# Antibody edits against 7,8-dihydroneopterin aldolase

The target is 7,8-dihydroneopterin aldolase from Nitriliruptoria: MGAGDRIELVGLRAYGRHGVQPEEHTRGQPFVVDVTLSVDLRGAGASDALRDTVDYGALADRVRAAITDTRFDLIEALAEHVAGLALDEPRVEEASVRVAKPHAPVPADVGEVAVSVTRSRESAS

The starting antibody Fv, numbered sequentially along each chain: VH: QVQLVESGGGVVQPGRSLRLSCASSGFTVRKYDVHWVRQPPGKGLEWVAFIQGGFGDKYYSDSVKGRFTISRDNSKNTVYLQMNSLRAEDTALYYCARVLDEYSYDQYLAYWGQGTLVTVSS VL: EIVLTQSPSSLSASVQDRVTITCRASQVVNKVLAWFQQKPGKAPKLLIYAASTLQSGVPSRFRGSGSGTDFTLTISSLQPEDFATYYCQQVLYVPFTFGGGTKVDIK

The predicted pose of the binder on its target:
């Protein structure tokens, strides 16, 4: 295994309706998702063949669609869902997902609310 | 220097279609969120639509959803607004505008074109 | 949609006056609010974003403040070039919305 080899999908932005507040259910607000895939890249690097790597364009599309097309009360649940999408890729050994809510409607004047999860093929249920 | 130039406005009958163009220079349109904002003569500003930089997700106001389509041609550095099933209330000066920062989630409209007039009358 | 109510709808003022314009949102928009200046026949110009951050090239006599639902644009010493219409805009939630505008006329 190429130690530390990874594919990074950084700054996947879309509007979604995740949150517990009533206005969040009916109005779109921005979410930013980062996905890091632990994948052995030596095969694809040697062969220069698309079939030897993850189709990260297609994965990015599915992640953005998940932001827009699902609705969760908690961004933890969105992060779990996205990790599942990443782990559906057979070559992915581990997925780290960060979901940020840049303008979260919280009483305190925080800059953003974000959660990060890491799931591996061995620890995924 | 950042420039946006709208074109394609004109006088059309209700129910007809029109396509507006926003020719951009001084920045790569693929990297920035670009909006359409309209202003009926003598009235205030109304947000219409935007297309997200990068992957190109599209968002519309309720008043135009289903009738208008925003799109982008990266090779021509141009954003379009296809306006179908036009109504009298669509009469306005149409501006395109670019957000402040590339790849930003913030939609602060820092750069504006001069606008193109669309008149829908029978 | 989120309604932004600007007050007053118009005002008359003299050069050097302090001018205060308010924008009230029907729902909480945190600090995700912009202010624009528009002169007749011209495109809007961004003055302030994130409720209080001055856009590059905008004179320091313009000041924005507020968060949540109540926002204020203040011009500390009105100049001849400041006679215009001013709009607020919330950009937290789609669809984005503008206030109705405040026209500042010379007295």
């Amino acid at each position: 295994m190429g130690a530390g080899d990874r594919i990074e999908l950084v700054g996947l932005r879309a509007y979604g309706r995740h949150g517990v507040q009533p206005e969040e259910h009916t109005r779109g607000q921005p979410f930013v998702v980062d996905v890091t895939l632990s994948v052995d890249l030596r095969g694809a690097g040697a062969s220069d063949a698309l079939r030897d790597t993850v189709d990260y364009g297609a994965l990015a599309d599915r992640v953005r669609a998940a932001i827009t097309d699902t609705r969760f009360d908690l961004i933890e649940a969105l992060a779990e869902h996205v990790a599942g999408l990443a782990l559906d890729e057979p070559r992915v050994e581990e997925a780290s997902v960060r979901v940020a809510k840049p303008h979260a409607p919280v009483p305190a004047d925080v800059g953003e609310v974000a959660v990060s999860v890491t799931r591996s093929r061995e620890s995924a249920s | 220097q950042v420039q946006l130039v709208e074109s394609g406005g004109g006088v059309v009958q209700p129910g007809r279609s029109l396509r507006l163009s926003c020719a951009s220079s001084g920045f790569t349109v693929r990297k920035y969120d670009v909006h359409w904002v309209r202003q009926p003569p003598g009235k205030g500003l109304e947000w219409v639509a935007f297309i997200q930089g990068g992957f190109g997700d599209k968002y519309y106001s309720d008043s135009v959803k289903g009738r208008f389509t925003i799109s982008r041609d990266n090779s021509k550095n141009t954003v379009y607004l296809q306006m179908n099933s036009l109504r009298a209330e669509d009469t306005a000066l149409y501006y395109c505008a670019r957000v402040l920062d590339e790849y930003s989630y913030d939609q602060y409209l820092a750069y504006w074109g001069q606008g193109t007039l669309v008149t829908v009358s029978s | 949609e989120i309604v932004l109510t600007q007050s007053p709808s118009s005002l008359s003022a003299s050069v050097q006056d302090r001018v205060t314009i308010t924008c009230r949102a029907s729902q909480v928009v945190n600090k995700v609010l912009a202010w624009f200046q528009q002169k007749p026949g011209k495109a809007p110009k961004l003055l302030i974003y994130a409720a209080s951050t001055l856009q590059s090239g905008v004179p320091s006599r313009f000041r924005g403040s507020g968060s949540g639902t109540d926002f204020t644009l203040t011009i500390s010493s009105l100049q001849p070039e400041d006679f215009a219409t001013y709009y607020c805009q919330q950009v937290l939630y789609v669809p984005f919305t503008f206030g109705g505008g405040t026209k500042v006329d010379i007295k």

Every structure here is computed, and every binding outcome is inferred from those models rather than measured.

## Trial 1

Where does Y to W at heavy-chain position 59 land relative to the starting design? Above it in predicted binding, so it becomes the incumbent, the design that receives the next edit.

In CDR-H2, the tyrosine rests against target Y15 and hydrogen-bonds to its backbone. Tryptophan gives up that bond but spreads across target Y15, G16, R17 and G28. Its broader ring probably covers this patch better, although contacts also shift elsewhere, including a new hydrogen bond from heavy-chain D57 to target T68.

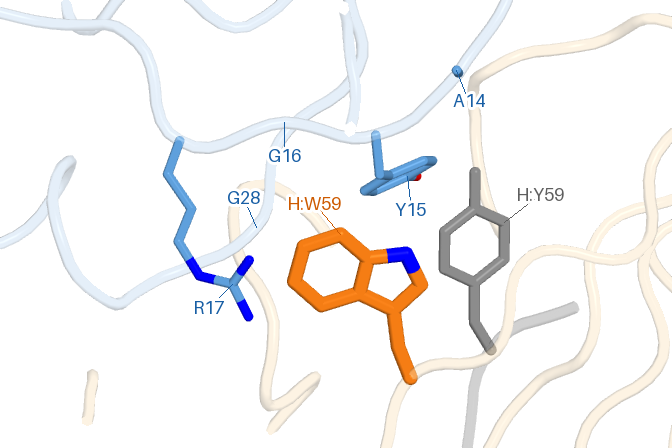
Y to W at heavy-chain position 59, with the old side chain gray, the new one orange, and target Y15, G16, R17 and G28 blue. Each close-up shows one of several predicted models, with close polar atoms joined by dashes; a bond that most other predictions lack is treated as absent in the text.

## Trial 2

Should D to P at heavy-chain position 33 go into affinity maturation? No; it is predicted to undermine binding.

This CDR-H1 aspartate forms a salt bridge with target R13, whereas proline makes no lasting contact. Hydrogen bonds to target Y15, H103 and A104 also disappear. Losing the charge is a likely cause, and proline may strain the backbone too.

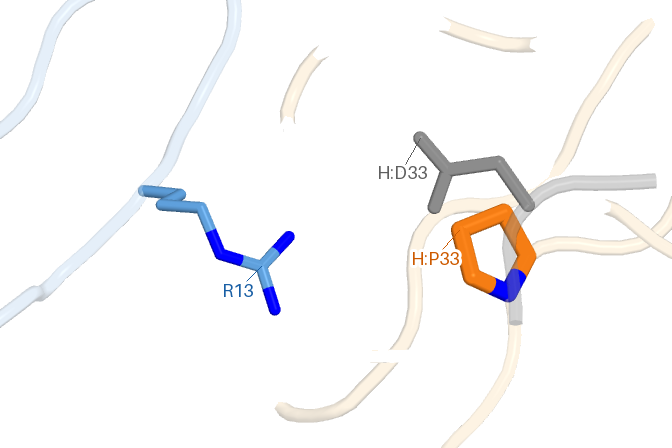
D to P at heavy-chain position 33, beside target R13.

## Trial 3

Is Y to N at heavy-chain position 105 an upgrade? No, it is a predicted downgrade, and tyrosine stays.

The CDR-H3 tyrosine lies against target P30, V32 and P102, while its backbone hydrogen-bonds to target Y15. Asparagine loses that bond and touches only target R13 and P102. A small polar amide seems a poor substitute for a ring on this nonpolar patch.

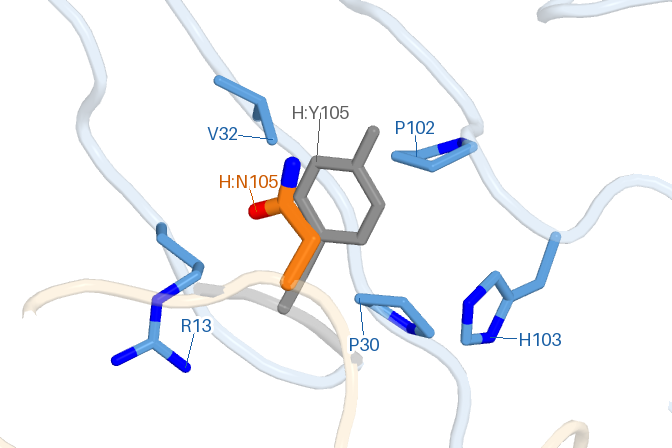
Y to N at heavy-chain position 105, with target R13, P30, V32 and P102.

## Trial 4

Does V to E at light-chain position 94 make a worse binder than the incumbent? No, it is predicted to bind better and becomes the new incumbent.

Both CDR-L3 residues touch target G28 and share a backbone-to-backbone hydrogen bond with it. Glutamate trades valine's contact with target Y15 for one with target R27, and other light-chain residues pick up target E23. A negative charge plausibly suits the neighbouring arginine, though no salt bridge between them appears.

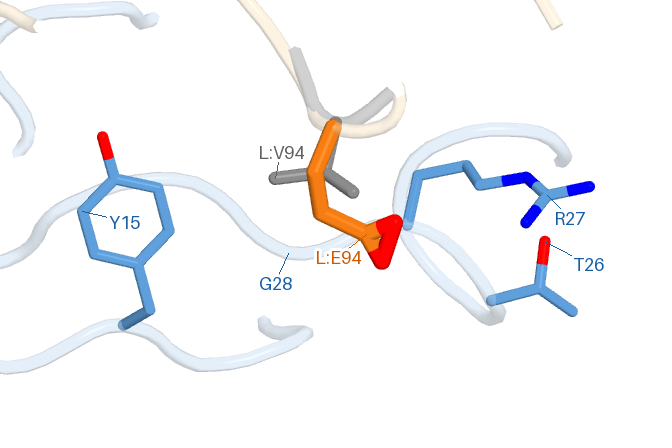
V to E at light-chain position 94, with target Y15, R27 and G28.

## Trial 5

How does F to I at heavy-chain position 50 affect binding? Very unfavourably: predicted binding suffers greatly, and the edit is dropped.

The CDR-H2 phenylalanine presses against target Y15. With isoleucine, the antibody cannot be placed reliably, so its contacts are unknown. A branched aliphatic group may be unable to reproduce the fit between aromatic rings.

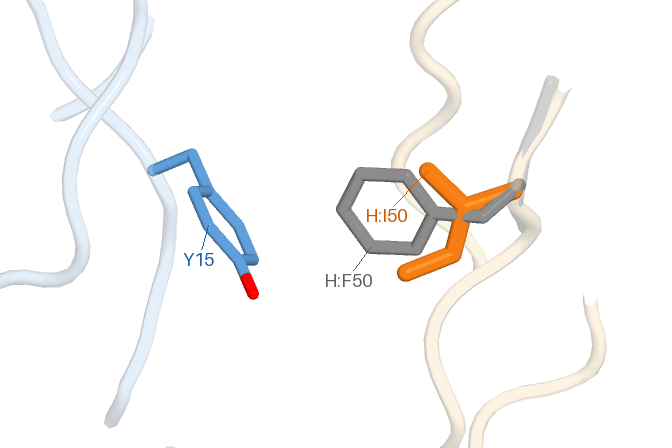
F to I at heavy-chain position 50, beside target Y15.

## Trial 6

True or false: W to H at heavy-chain position 59 makes a weaker binder? True, it is predicted to be far weaker, so tryptophan stays.

Tryptophan spans target Y15, R17 and G28, but histidine reaches only the tyrosine. The salt bridge from heavy-chain D62 to target R27 also goes. The smaller ring apparently cannot cover enough of this surface.

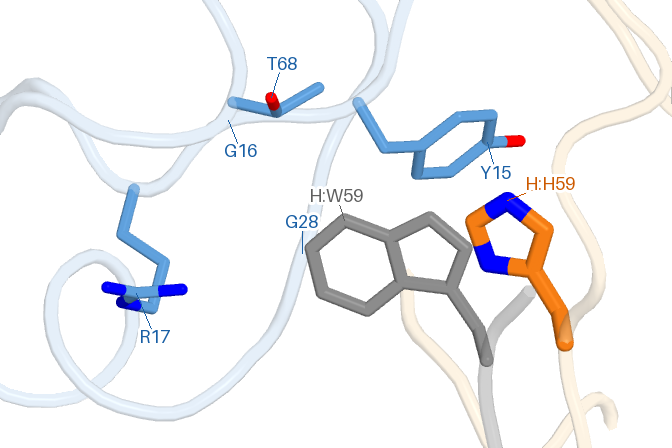
W to H at heavy-chain position 59, with target Y15, R17 and G28.

## Trial 7

Where does Y to K at heavy-chain position 103 land relative to the incumbent? About on par in predicted binding, and it is not carried forward.

This CDR-H3 tyrosine hydrogen-bonds to target R13 through its backbone, while lysine only grazes that residue. The unchanged outcome suggests that neither the ring nor this bond is essential.

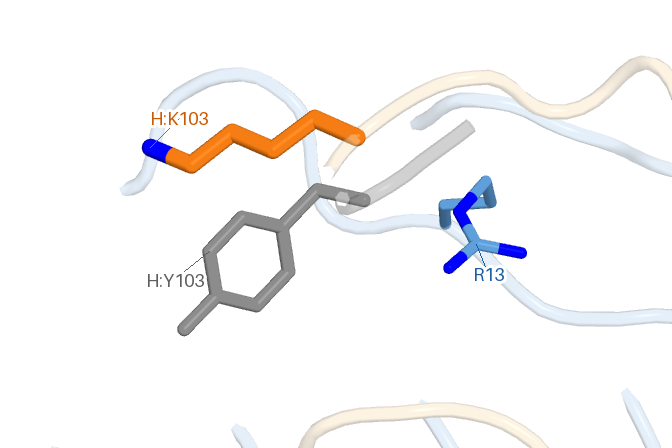
Y to K at heavy-chain position 103, near target R13.

## Trial 8

Should D to L at heavy-chain position 57 go into affinity maturation? No; it is expected to undermine binding severely.

The CDR-H2 aspartate sits against target R64 and forms a salt bridge with it. The leucine variant yields no trustworthy model of the complex. Leucine has a similar shape but no charge, which points to the ion pair as the important feature.

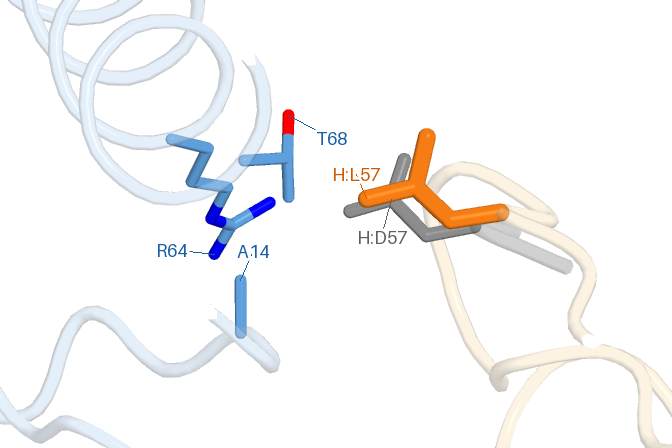
D to L at heavy-chain position 57, with target R64 and T68.

## Trial 9

Is W to N at heavy-chain position 59 an upgrade? No, it is a large predicted downgrade, and the incumbent stands.

Tryptophan's contacts with target Y15, R17 and G28 give way to an arrangement too uncertain to interpret. As with histidine, the likely problem is the loss of a broad, flat surface.

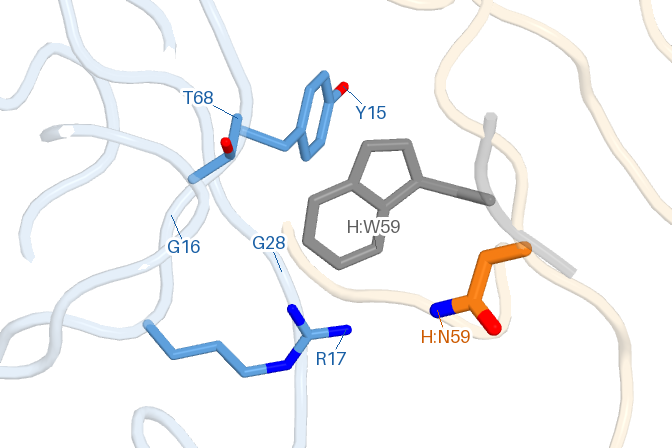
W to N at heavy-chain position 59, with target Y15, R17 and G28.

## Trial 10

Does V to Y at light-chain position 91 make a worse binder than the incumbent? No, the two are predicted to be roughly equivalent, and valine stays.

Either residue in this CDR-L3 position hydrogen-bonds to target H103 through its backbone. That bond needs no particular side chain, which may explain why the extra bulk matters little.

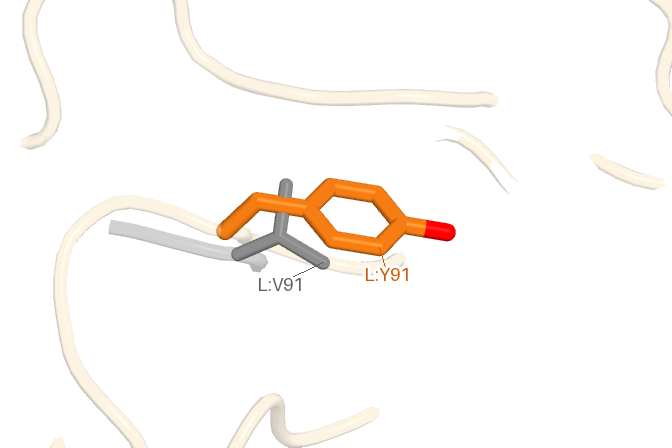
V to Y at light-chain position 91, with no target residue close enough to draw.

## Trial 11

What effect does E to L at light-chain position 94 have? A strongly unfavourable one: modelled binding falls sharply, so glutamate is retained.

Leucine keeps the backbone bond with target G28 but, like valine, leans on target Y15 instead of R27. Heavy-chain W59 loses touch with target G28, and heavy-chain D62 loses its salt bridge to target R27. Both nonpolar residues trail glutamate, suggesting that this spot prefers an acidic group.

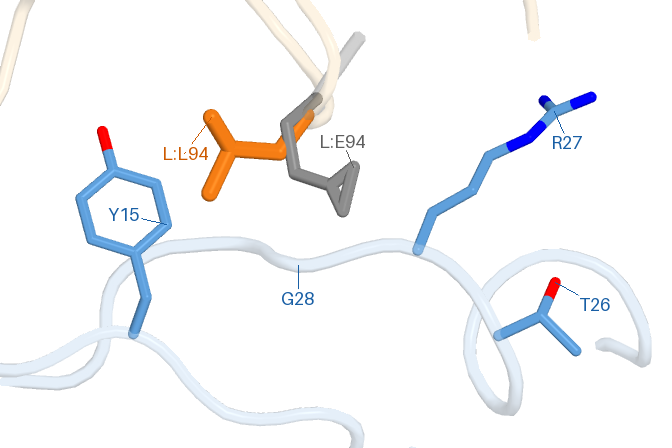
E to L at light-chain position 94, with target Y15, R27 and G28.

## Trial 12

True or false: W to Y at heavy-chain position 59 weakens binding? True, predicted binding becomes much weaker, and the edit is discarded.

Restoring the original residue removes the tryptophan that covers target Y15, R17 and G28, and no dependable binding arrangement emerges. The direction agrees with trial 1, but the contacts do not explain why this loss exceeds that gain.

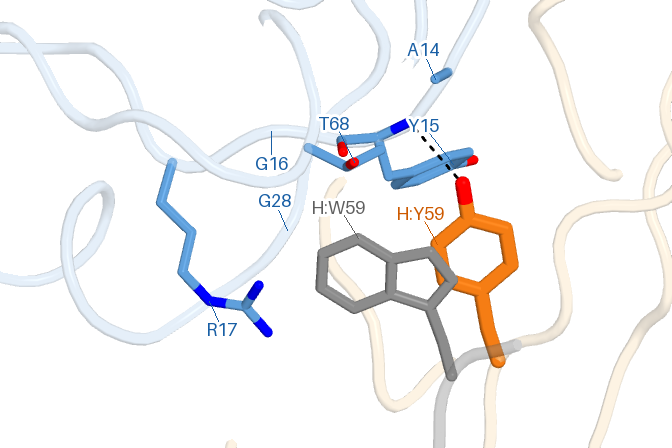
W to Y at heavy-chain position 59, with target Y15, R17 and G28.

## Trial 13

Where does Q to K at heavy-chain position 107 land relative to the incumbent? Far below it in predicted binding, so glutamine stays.

The CDR-H3 glutamine touches and hydrogen-bonds to target Y15. With lysine, the complex is too uncertain to show contacts. Lysine's side chain cannot accept a hydrogen bond, and its charge may be unwelcome near target R13.

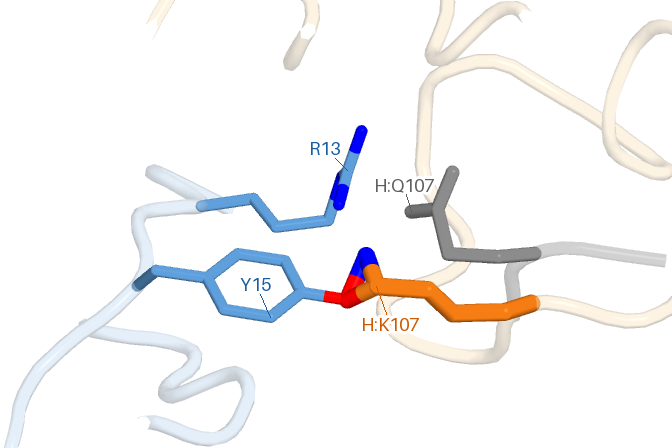
Q to K at heavy-chain position 107, with target R13 and Y15.

## Trial 14

Should L to F at light-chain position 92 go into affinity maturation? Yes; it is predicted to boost binding, and this variant becomes the incumbent.

In CDR-L3, phenylalanine preserves leucine's packing and backbone hydrogen bond with target H103 and also reaches target P105. Aromatic rings often sit well against proline. That gain seems to outweigh losses elsewhere, including the bond from light-chain V91 to target H103.

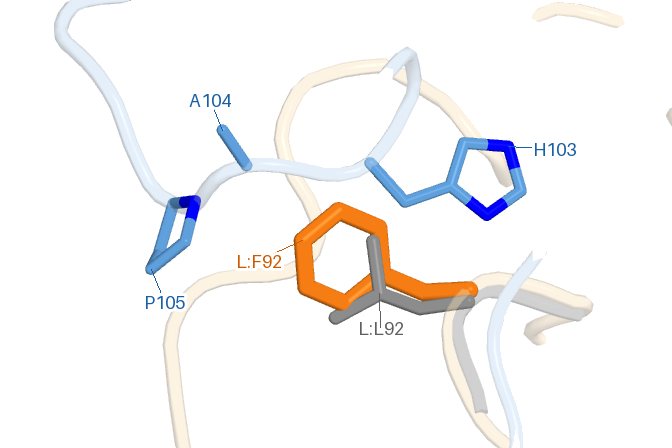
L to F at light-chain position 92, with target H103, A104 and P105.

## Trial 15

Is D to T at heavy-chain position 101 an upgrade? No, it is more of a predicted sidegrade, and it is not kept.

Neither residue at this CDR-H3 position holds a contact with the target, so removing the charge probably costs the interface little.

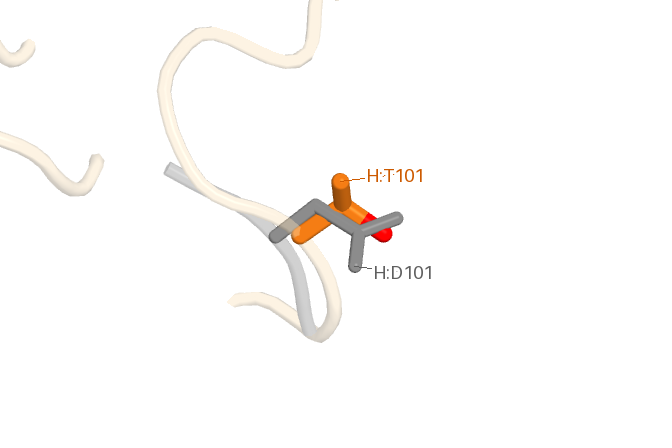
D to T at heavy-chain position 101, with no target residue near enough to show.

## Trial 16

Does F to W at heavy-chain position 55 make a worse binder than the incumbent? No, computed binding is about equivalent, and phenylalanine remains.

Both CDR-H2 rings nestle against target L12 and R64. Tryptophan adds contact with target A60 and a hydrogen bond to target D61, while light-chain Q27 loses its bond to target E23. The contacts do not make clear why the extra reach brings no benefit.

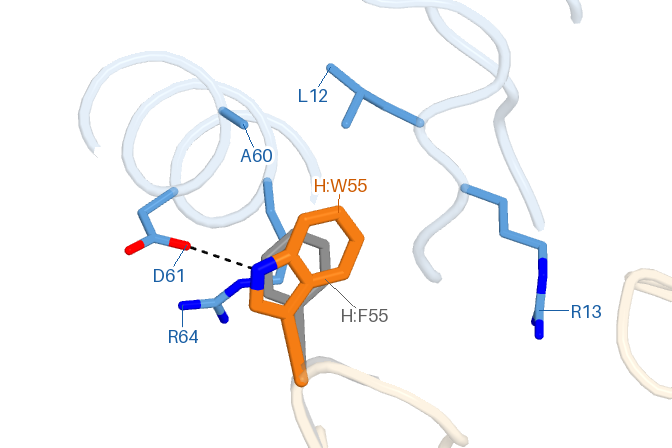
F to W at heavy-chain position 55, with target L12, A60, D61 and R64.

## What this target wants

The best design overall comes from trial 14 and is predicted to bind far better than the start. It carries Y to W at heavy-chain position 59, V to E at light-chain position 94 and L to F at light-chain position 92.

Its sequence is: VH: QVQLVESGGGVVQPGRSLRLSCASSGFTVRKYDVHWVRQPPGKGLEWVAFIQGGFGDKWYSDSVKGRFTISRDNSKNTVYLQMNSLRAEDTALYYCARVLDEYSYDQYLAYWGQGTLVTVSS VL: EIVLTQSPSSLSASVQDRVTITCRASQVVNKVLAWFQQKPGKAPKLLIYAASTLQSGVPSRFRGSGSGTDFTLTISSLQPEDFATYYCQQVFYEPFTFGGGTKVDIK

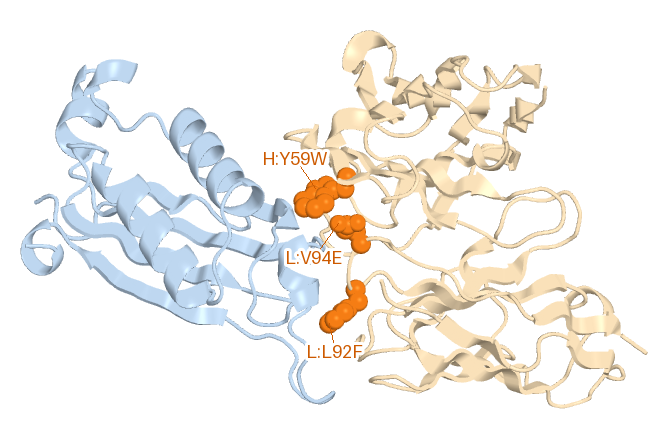
The whole final complex, with the target pale blue, the binder pale orange and the side chains that differ from the start as orange spheres.

The predictions favour aromatic side chains at key positions: heavy-chain F50 against target Y15, heavy-chain W59 across target Y15, R17 and G28, heavy-chain Y105 on target P30, V32 and P102, and light-chain F92 on target H103 and P105. They also favour acids near the target's arginines, with heavy-chain D57 at target R64 and light-chain E94 at target R27. Heavy-chain D33 and Q107 seem worth keeping, although neither is a steady contact in the final model.

Heavy-chain positions 55, 101 and 103 and light-chain position 91 tolerate the edits tried without improving. The predictions argue against shrinking the key rings, making the interface acids nonpolar, or placing lysine at heavy-chain position 107.